Editing a nanobody against a Poribacteria STAS domain protein

The target is a STAS domain-containing protein from Poribacteria bacterium: MTTTIRLAGGVPILEPKGKIIGPTGDQLKERLVSEIADAQTSCVLINFEHVYRIDSTGMGALVMVYIEVKRRGGRIGIINVGTKIRSLIVRTQLITLFQYFQDEDAAVAALSNIVNENKPYVQS

The starting nanobody, numbered sequentially along its chain, is: QVQLVESGGGSVQAGGSLRLSCAASGSTSSINIVGWFRQAPGKEREGVAALYPLFDFTYYANSVKGRFTVSLDNAKNTVYLQMNSLKPEDTALYYCAAKRNLGIIPEDAEGVDYWGQGTQVTVSA

Predicted starting complex, target first:
């Protein structure tokens, strides 16, 4: 499995390719947590266009990323989720942790607003 | 509704081991996170370990990593906490906890839907 990472609007965008199973799920998790820390960002976007399998280990990695993002007041966005993967994340309720977008432009626009809102405001 | 019953608490000397059990009954299919909290005298209740039954993922507080292991026996609807290399600071009332909402982080006590009654663990120096 290979994963491409880029940054748009302060949002790390991960594009994993292949299977998110076993050790490759752990590698994705470590990569995502590192990128969140390095970018000092509260949001990530995952592009599933080239992902065709995910198992319980891969789903656990996504939960771990969600926990890190939520602790920072942010969101995980997802795009290009194929029908098979979408059915799985709906059945397991994993979909409730993510924000689904039609395309990258919509996702970046929404997630970058959250990143900006998580900067200090007038105190509450 | 879900009922949680803990067992396995007791007294042990530092360096010793204990295994806690939490038997779950009722409509357990609605549970997405199950695990353990603890409360020492005069302190706030804190998350210790959690397991996500549908996912291959476990959470551990930093103070217990490498010493504690959480596991699930699906056939018995029972969650275990294996506690090794116990220290006096592990002395606390240990609670089994279950959450329906997958979106609540594992250490968040306010998000817990069901609590057990607690089982005491005492570790002497």
């Amino acid at each position: 499995m290979t994963t491409t990472i880029r940054l748009a609007g302060g949002v790390p965008i991960l594009e994993p390719k292949g299977k998110i199973i076993g050790p490759t799920g752990d590698q994705l998790k470590e990569r995502l947590v590192s990128e969140i820390a390095d970018a000092q960002t509260s949001c990530v976007l995952i592009n599933f266009e080239h992902v065709y399998r995910i198992d319980s280990t891969g789903m656990g990695a996504l939960v771990m990323v969600y926990i890190e993002v939520k602790r920072r007041g942010g969101r995980i966005g997802i795009i290009n989720v194929g029908t098979k993967i979408r059915s799985l994340i709906v059945r397991t309720q994993l979909i409730t942790l993510f924000q689904y977008f039609q395309d990258e432009d919509a996702a970046v626009a929404a997630l970058s607003n959250i990143v900006n809102e998580n900067k200090p405001y007038v105190q509450s | 509704q879900v009922q949680l019953v803990e067992s396995g608490g007791g007294s042990v000397q530092a360096g010793g081991s204990l295994r806690l059990s939490c038997a779950a009954s009722g409509s357990t299919s609605s549970i997405n996170i199950v695990g353990w909290f603890r409360q020492a005298p005069g302190k706030e209740r804190e998350g210790v370990a959690a397991l996500y039954p549908l996912f291959d993922f476990t959470y551990y507080a930093n103070s217990v990593k490498g010493r504690f292991t959480v596991s699930l026996d699906n056939a018995k609807n029972t969650v275990y906490l294996q506690m090794n290399s116990l220290k006096p600071e592990d002395t606390a009332l240990y609670y089994c906890a279950a959450k329906r909402n997958l979106g609540i982080i594992p250490e968040d006590a306010e998000g817990v839907d069901y609590w057990g009654q607690g089982t005491q663990v005492t570790v002497s120096a």

All structures and binding effects here are computed, not measured.

How does a variant with Y52H and F57H in the binder's CDR2 loop compare with the starting design?

Prediction: It ranks far lower. In the starting design, Tyr52 packs on target Val63, and Phe57 covers target Gly60, Val63, Met64 and Ile67. The variant has no reliable docked position. Histidine is smaller and more polar than either residue, and probably suits this nonpolar helical surface poorly. The starting design remains the parent sequence, the best so far, on which edits are made.

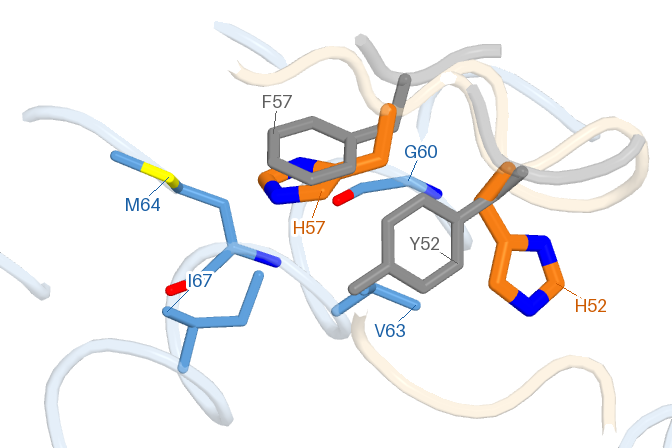
Y52H and F57H overlaid on the parent's pose near target Gly60, Val63, Met64 and Ile67, with old side chains gray, new ones orange and target residues blue. Only one of the repeated predictions is pictured each time, with dashes for its possible hydrogen bonds; the text counts only contacts that most of the models share.

What happens with D56E and Y59K, both in CDR2?

Prediction: This variant ranks far lower and cannot be placed with confidence. Binder Asp56 makes a backbone-to-backbone hydrogen bond with target Ser56 and another hydrogen bond to target Thr57, while Tyr59 grazes target Arg71. Glutamate lengthens the acid, and lysine may put a positive charge near that arginine, but their effects cannot be separated.

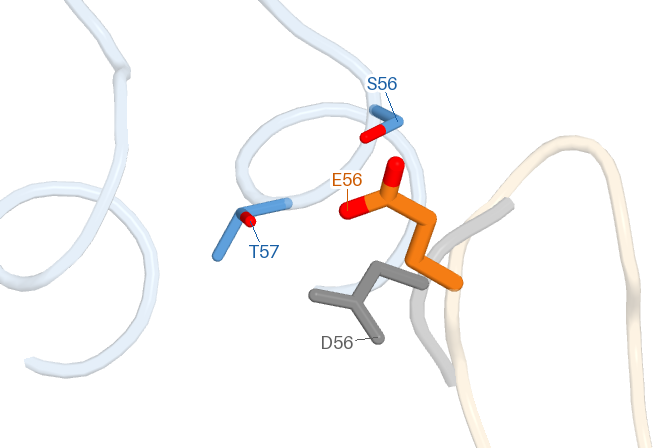
D56E overlaid on the parent's pose beside target Ser56 and Thr57.

How does the binder fare with N32Q in CDR1 and E107D in CDR3?

Prediction: It ranks higher, and both edits enter the parent sequence. Asn32 hydrogen-bonds to target Gln93, whereas the longer Gln32 only brushes target Thr92 and Gln93. Asp107 keeps Glu107's salt bridge to target Arg71. A shorter acid might hold that bridge with less flexibility, but the contacts do not explain the gain.

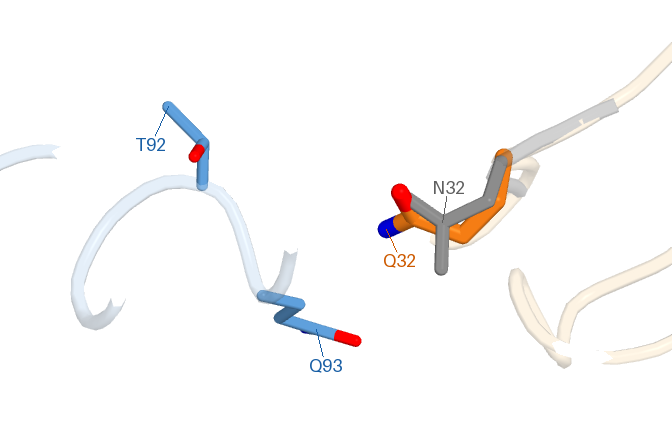
N32Q beside target Thr92 and Gln93.

Where does a variant carrying F57I and Y59K land?

Prediction: It lands far below the parent sequence, without a dependable pose. Isoleucine is nonpolar but may be unable to span target Gly60, Val63, Met64 and Ile67 as the flat Phe57 ring does. Lysine again replaces Tyr59 near target Arg71, so either edit could be responsible.

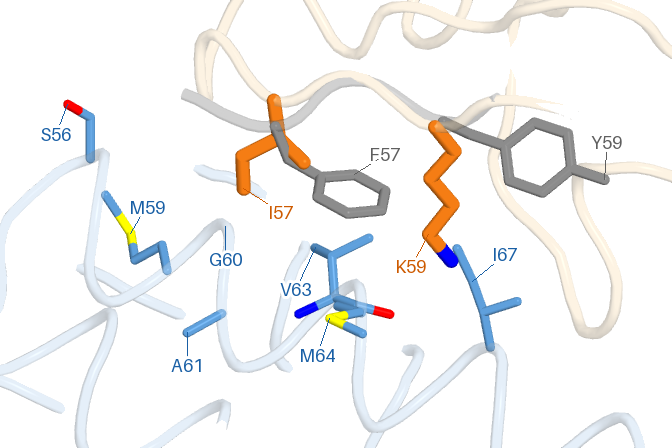
F57I and Y59K overlaid on the parent's pose, with target residues including Gly60, Val63, Met64 and Ile67.

What is the effect of Y52F together with L102I in CDR3?

Prediction: The pair ranks far lower, and its placement is uncertain. In the parent sequence, Tyr52 rests on target Val63 and Leu102 on target Leu94 and Leu97. One edit removes a hydroxyl and the other moves a branch toward the backbone. Both keep nonpolar character, which suggests that finer details matter at one or both sites.

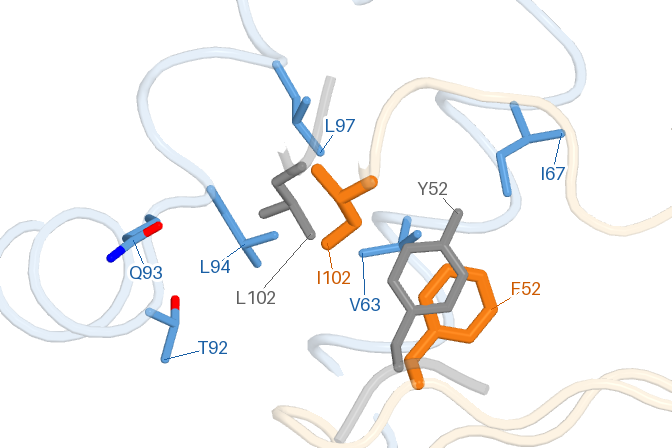
L102I and Y52F near target Val63, Leu94 and Leu97.

How do D56Y and L102E change the ranking?

Prediction: The variant ranks far lower, with no trustworthy binding arrangement. Binder Asp56 packs against and hydrogen-bonds to target Ser56 and Thr57, where tyrosine would add considerable bulk. Glutamate swaps Leu102's packing on target Leu94 and Leu97 for a charge that these leucines cannot compensate, a plausible cost.

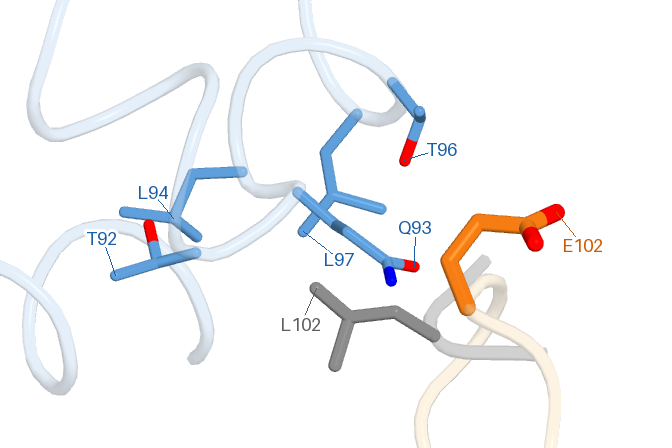
L102E overlaid on the parent's pose near target Gln93, Leu94 and Leu97.

What follows from the neighboring CDR3 edits L102W and G103I?

Prediction: They rank far lower, and no convincing complex emerges. Leu102 lies against target Leu94 and Leu97, and the backbone of Gly103 hydrogen-bonds to target Tyr66. Tryptophan may overfill the leucine's place, while isoleucine's branch may restrict the backbone next door.

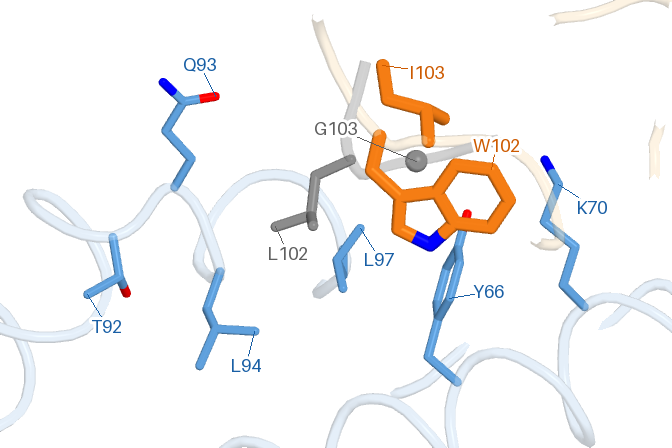
L102W and G103I overlaid on the parent's pose near target Tyr66, Leu94 and Leu97.

How does Y52F fare alongside G103E?

Prediction: This combination also ranks far lower and lacks a reliable pose. It alters both the binder ring on target Val63 and the residue whose backbone bonds to target Tyr66. Y52F has now appeared in two much lower variants, which casts suspicion on it and leaves the effect of glutamate open.

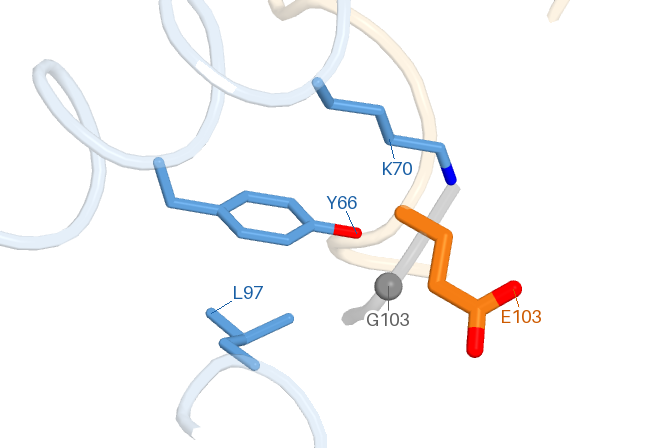
G103E near target Tyr66, Lys70 and Leu97.

Where do G103Y and D107W place the binder?

Prediction: They put it far lower, with its docking unresolved. Tryptophan cannot reproduce Asp107's salt bridge to target Arg71, a likely loss. Tyrosine also adds a large ring where Gly103 bonds to target Tyr66, and its share of the drop is unknown.

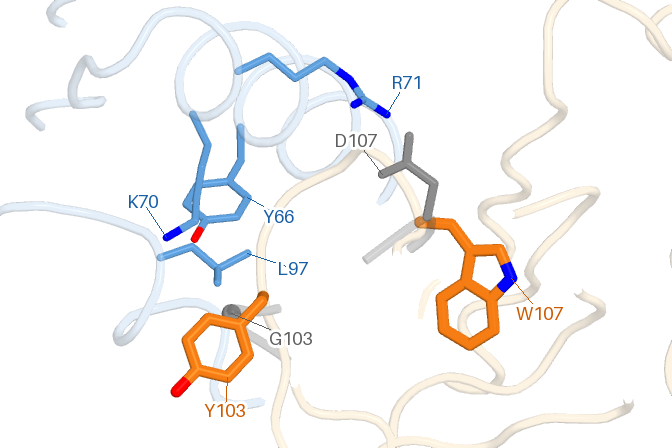
G103Y and D107W overlaid on the parent's pose near target Tyr66, Lys70 and Arg71.

What about Y59K with G103F?

Prediction: Again the ranking is far lower and the pose uncertain. Phenylalanine may crowd the place where Gly103 approaches target Tyr66. However, all three variants that exchange Tyr59's light touch on target Arg71 for lysine rank far lower, so the ring cannot be singled out.

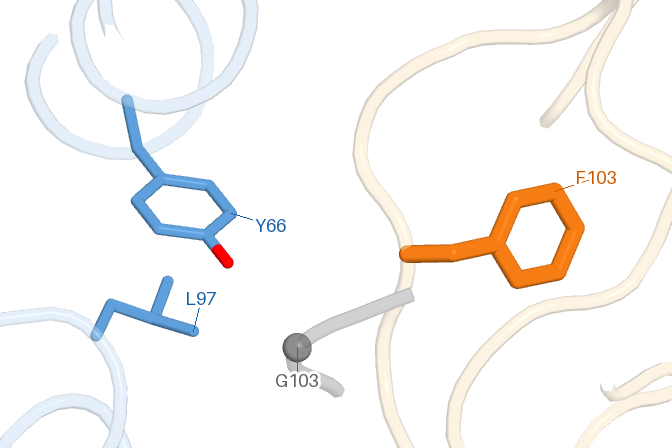
G103F overlaid on the parent's pose beside target Tyr66 and Leu97.

How does a variant with D56S and G103E compare?

Prediction: It ranks higher and becomes the parent sequence. Binder Ser56 keeps a hydrogen bond to target Ser56 but gives up the aspartate's backbone pairing and its contacts with target Thr57. Glu103 retains the backbone bond to target Tyr66 and adds packing on target Thr96 and Leu97, plausibly through the nonpolar stem of its side chain. Either edit may supply the gain. Glycine is evidently not required at 103, which adds to the suspicion on Y52F.

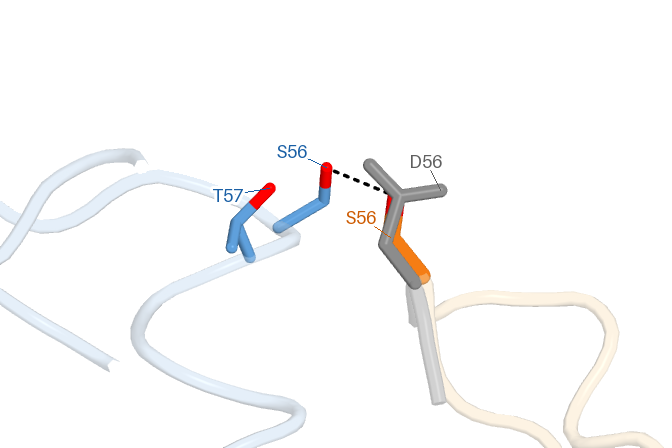
D56S beside target Ser56 and Thr57.

What comes of Q32L and F57D?

Prediction: The variant ranks far lower and has no well-defined pose. Gln32 makes only glancing contact with target Thr92 and Gln93, whereas Phe57 covers target Gly60, Val63, Met64 and Ile67. Replacing that broad ring with a small, charged aspartate is the likelier cause.

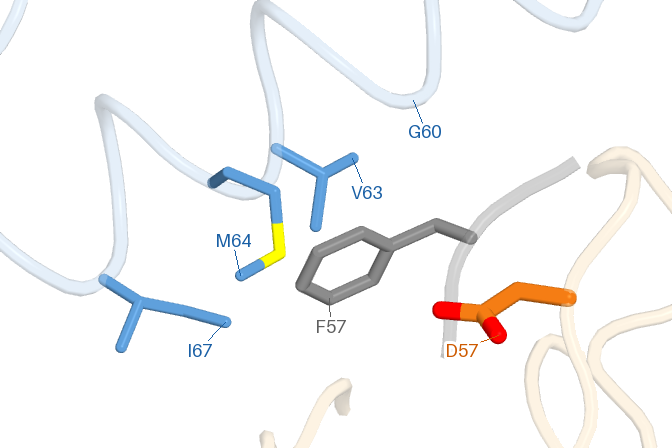
F57D near target Gly60, Val63, Met64 and Ile67.

How does the binder respond to S56V and I105L?

Prediction: The result ranks higher, so both edits are carried forward. Where binder Ser56 offered a hydrogen bond, Val56 packs on target Ser56 and Thr57, and the backbone pairing with target Ser56 returns. Leu105 keeps Ile105's packing on target Ile67 and Lys70 and also reaches target Arg71. Lysine and arginine have long nonpolar stems that suit a leucine neighbor. Closer packing at either site could explain the improvement.

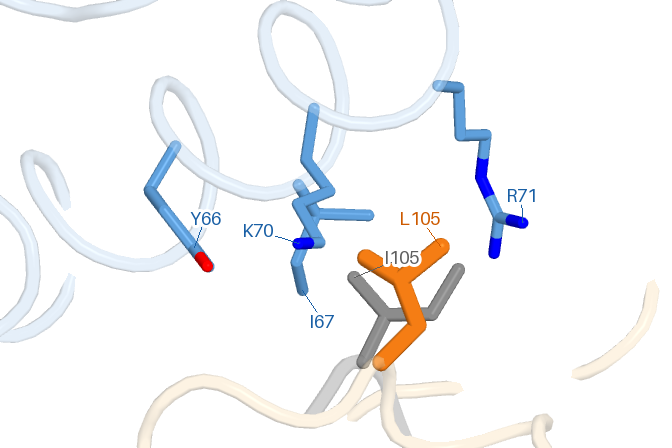
I105L near target Ile67, Lys70 and Arg71.

What do T28I in CDR1 and V56H do?

Prediction: The ranking is about level, and the parent sequence is kept. Neither Thr28 nor Ile28 makes lasting contact with the target. His56 trades valine's packing and backbone pairing for a hydrogen bond to target Ser56, suggesting that this site accepts more than one kind of contact.

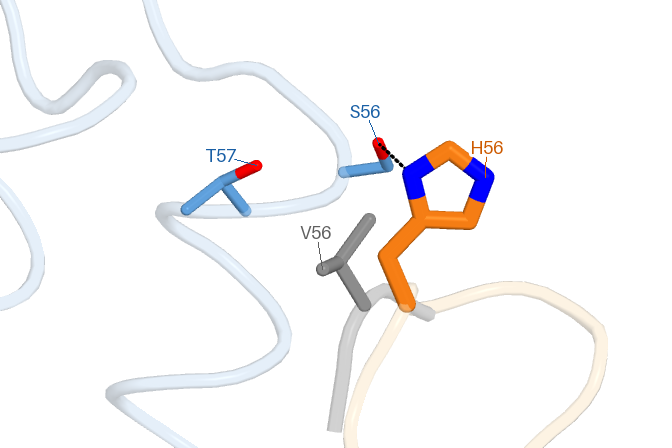
V56H beside target Ser56 and Thr57.

What is the outcome of Y52F combined with Y59I?

Prediction: It ranks far lower. Phe52 still packs on target Val63, and Ile59 grazes target Ile67 where Tyr59 grazed target Arg71. The unedited Val56, however, loses its backbone bond to target Ser56 and its packing on target Ser56 and Thr57. One or both tyrosines may therefore help position CDR2. All three variants with Y52F rank far lower, although none tests it alone.

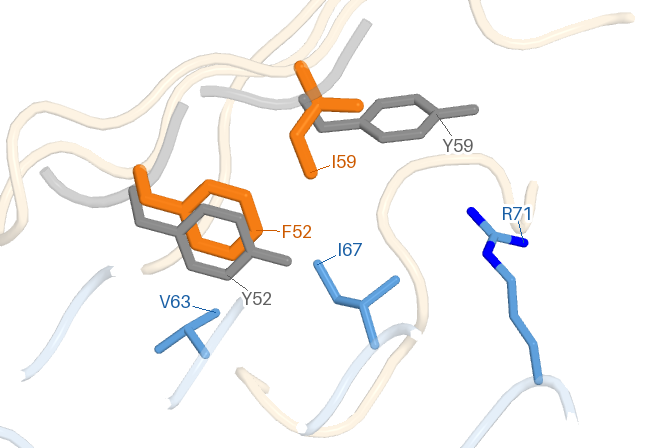
Y52F and Y59I near target Val63, Ile67 and Arg71.

How do F57L and P106A fare together?

Prediction: This variant falls far below the parent sequence. Leu57 keeps target Val63 and Met64 but misses Gly60 and Ile67, which phenylalanine reaches. Ala106 loses proline's packing on target Ile67 and may also loosen CDR3. Binder Leu102 gains contact with target Leu94, apparently too little to offset two edits that both uncover Ile67.

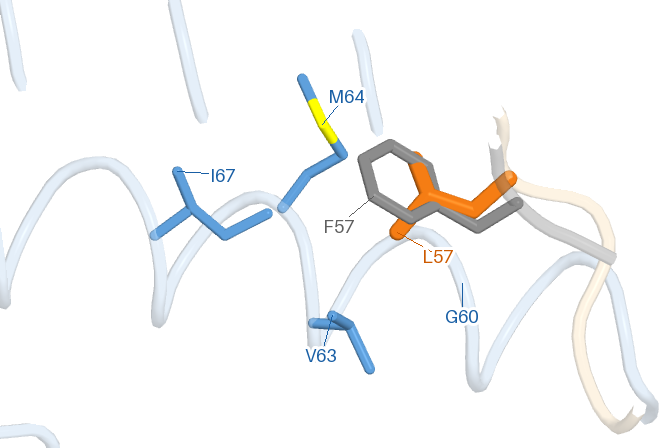
F57L near target Gly60, Val63, Met64 and Ile67.

Where does V56H rank when paired with I104P in CDR3?

Prediction: It ranks about the same, leaving the parent sequence unchanged. His56 packs on target Ser56 but lacks valine's backbone pairing and contact with target Thr57. Pro104 brushes target Tyr66, whereas Ile104 has no stable contact, and binder Glu103 loses its backbone bond to that tyrosine. Elsewhere, binder Gln32 packs on target Gln93, the Leu54 backbone bonds to target Ser56, and Tyr59 hydrogen-bonds to target Arg71. These gains and losses seem to cancel.

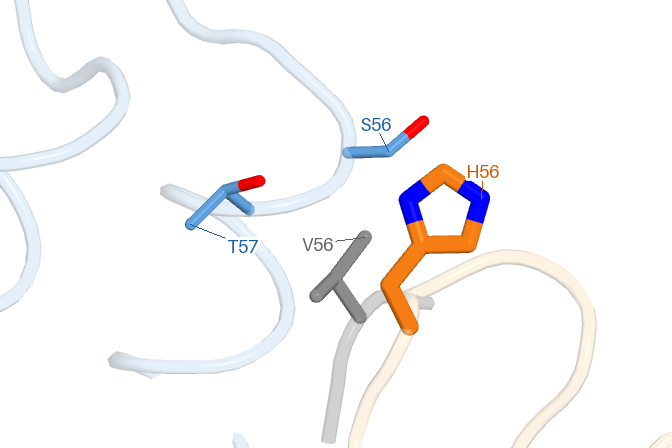
V56H next to target Ser56 and Thr57.

The best design overall carries N32Q, D56V, G103E, I105L and E107D. It ranks far higher than the start, and its predicted interface is moderately confident. Its sequence is: QVQLVESGGGSVQAGGSLRLSCAASGSTSSIQIVGWFRQAPGKEREGVAALYPLFVFTYYANSVKGRFTVSLDNAKNTVYLQMNSLKPEDTALYYCAAKRNLEILPDDAEGVDYWGQGTQVTVSA

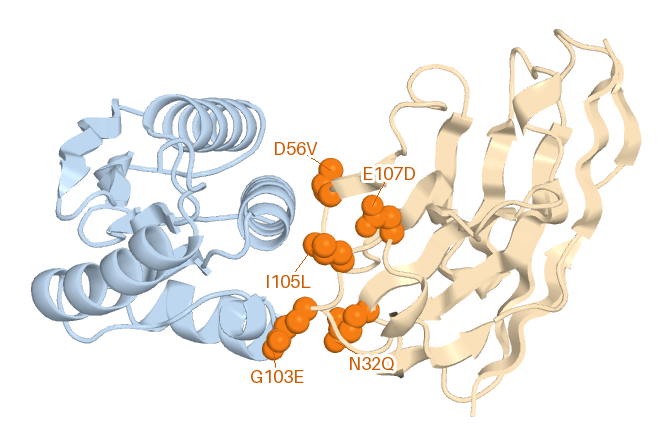
The whole final complex, with the target pale blue, the binder pale orange and side chains that differ from the start as orange spheres.

The predictions favor a binder that covers this target's largely nonpolar helical surface with closely fitting side chains. In CDR2, that means Phe57 across target Gly60, Val63, Met64 and Ile67, and Tyr52 on target Val63. Phe55, never edited, packs on target Met59, Val63, Thr92 and Leu94, with binder Leu54 also on Thr92. Position 56 is more permissive: a compact valine fits against target Ser56 and Thr57, and variants with histidine rank similarly.

In CDR3, the favored residues are Leu102 against target Gln93 and Leu97, and Glu103 bonding through its backbone to target Tyr66 while packing on Thr96 and Leu97. Leu105 lies along target Ile67, Lys70 and Arg71, Pro106 rests on Ile67, and an acid at 107 pairs with Arg71.

Because the edits came in pairs, the cautions rest on patterns and do not assign individual blame. The predictions argue against replacing binder Tyr52, Phe57, Tyr59 or Leu102, even with similar residues. They also disfavor glutamate or tyrosine at 56, isoleucine or an aromatic ring at 103, and giving up the proline at 106 or the negative charge at 107.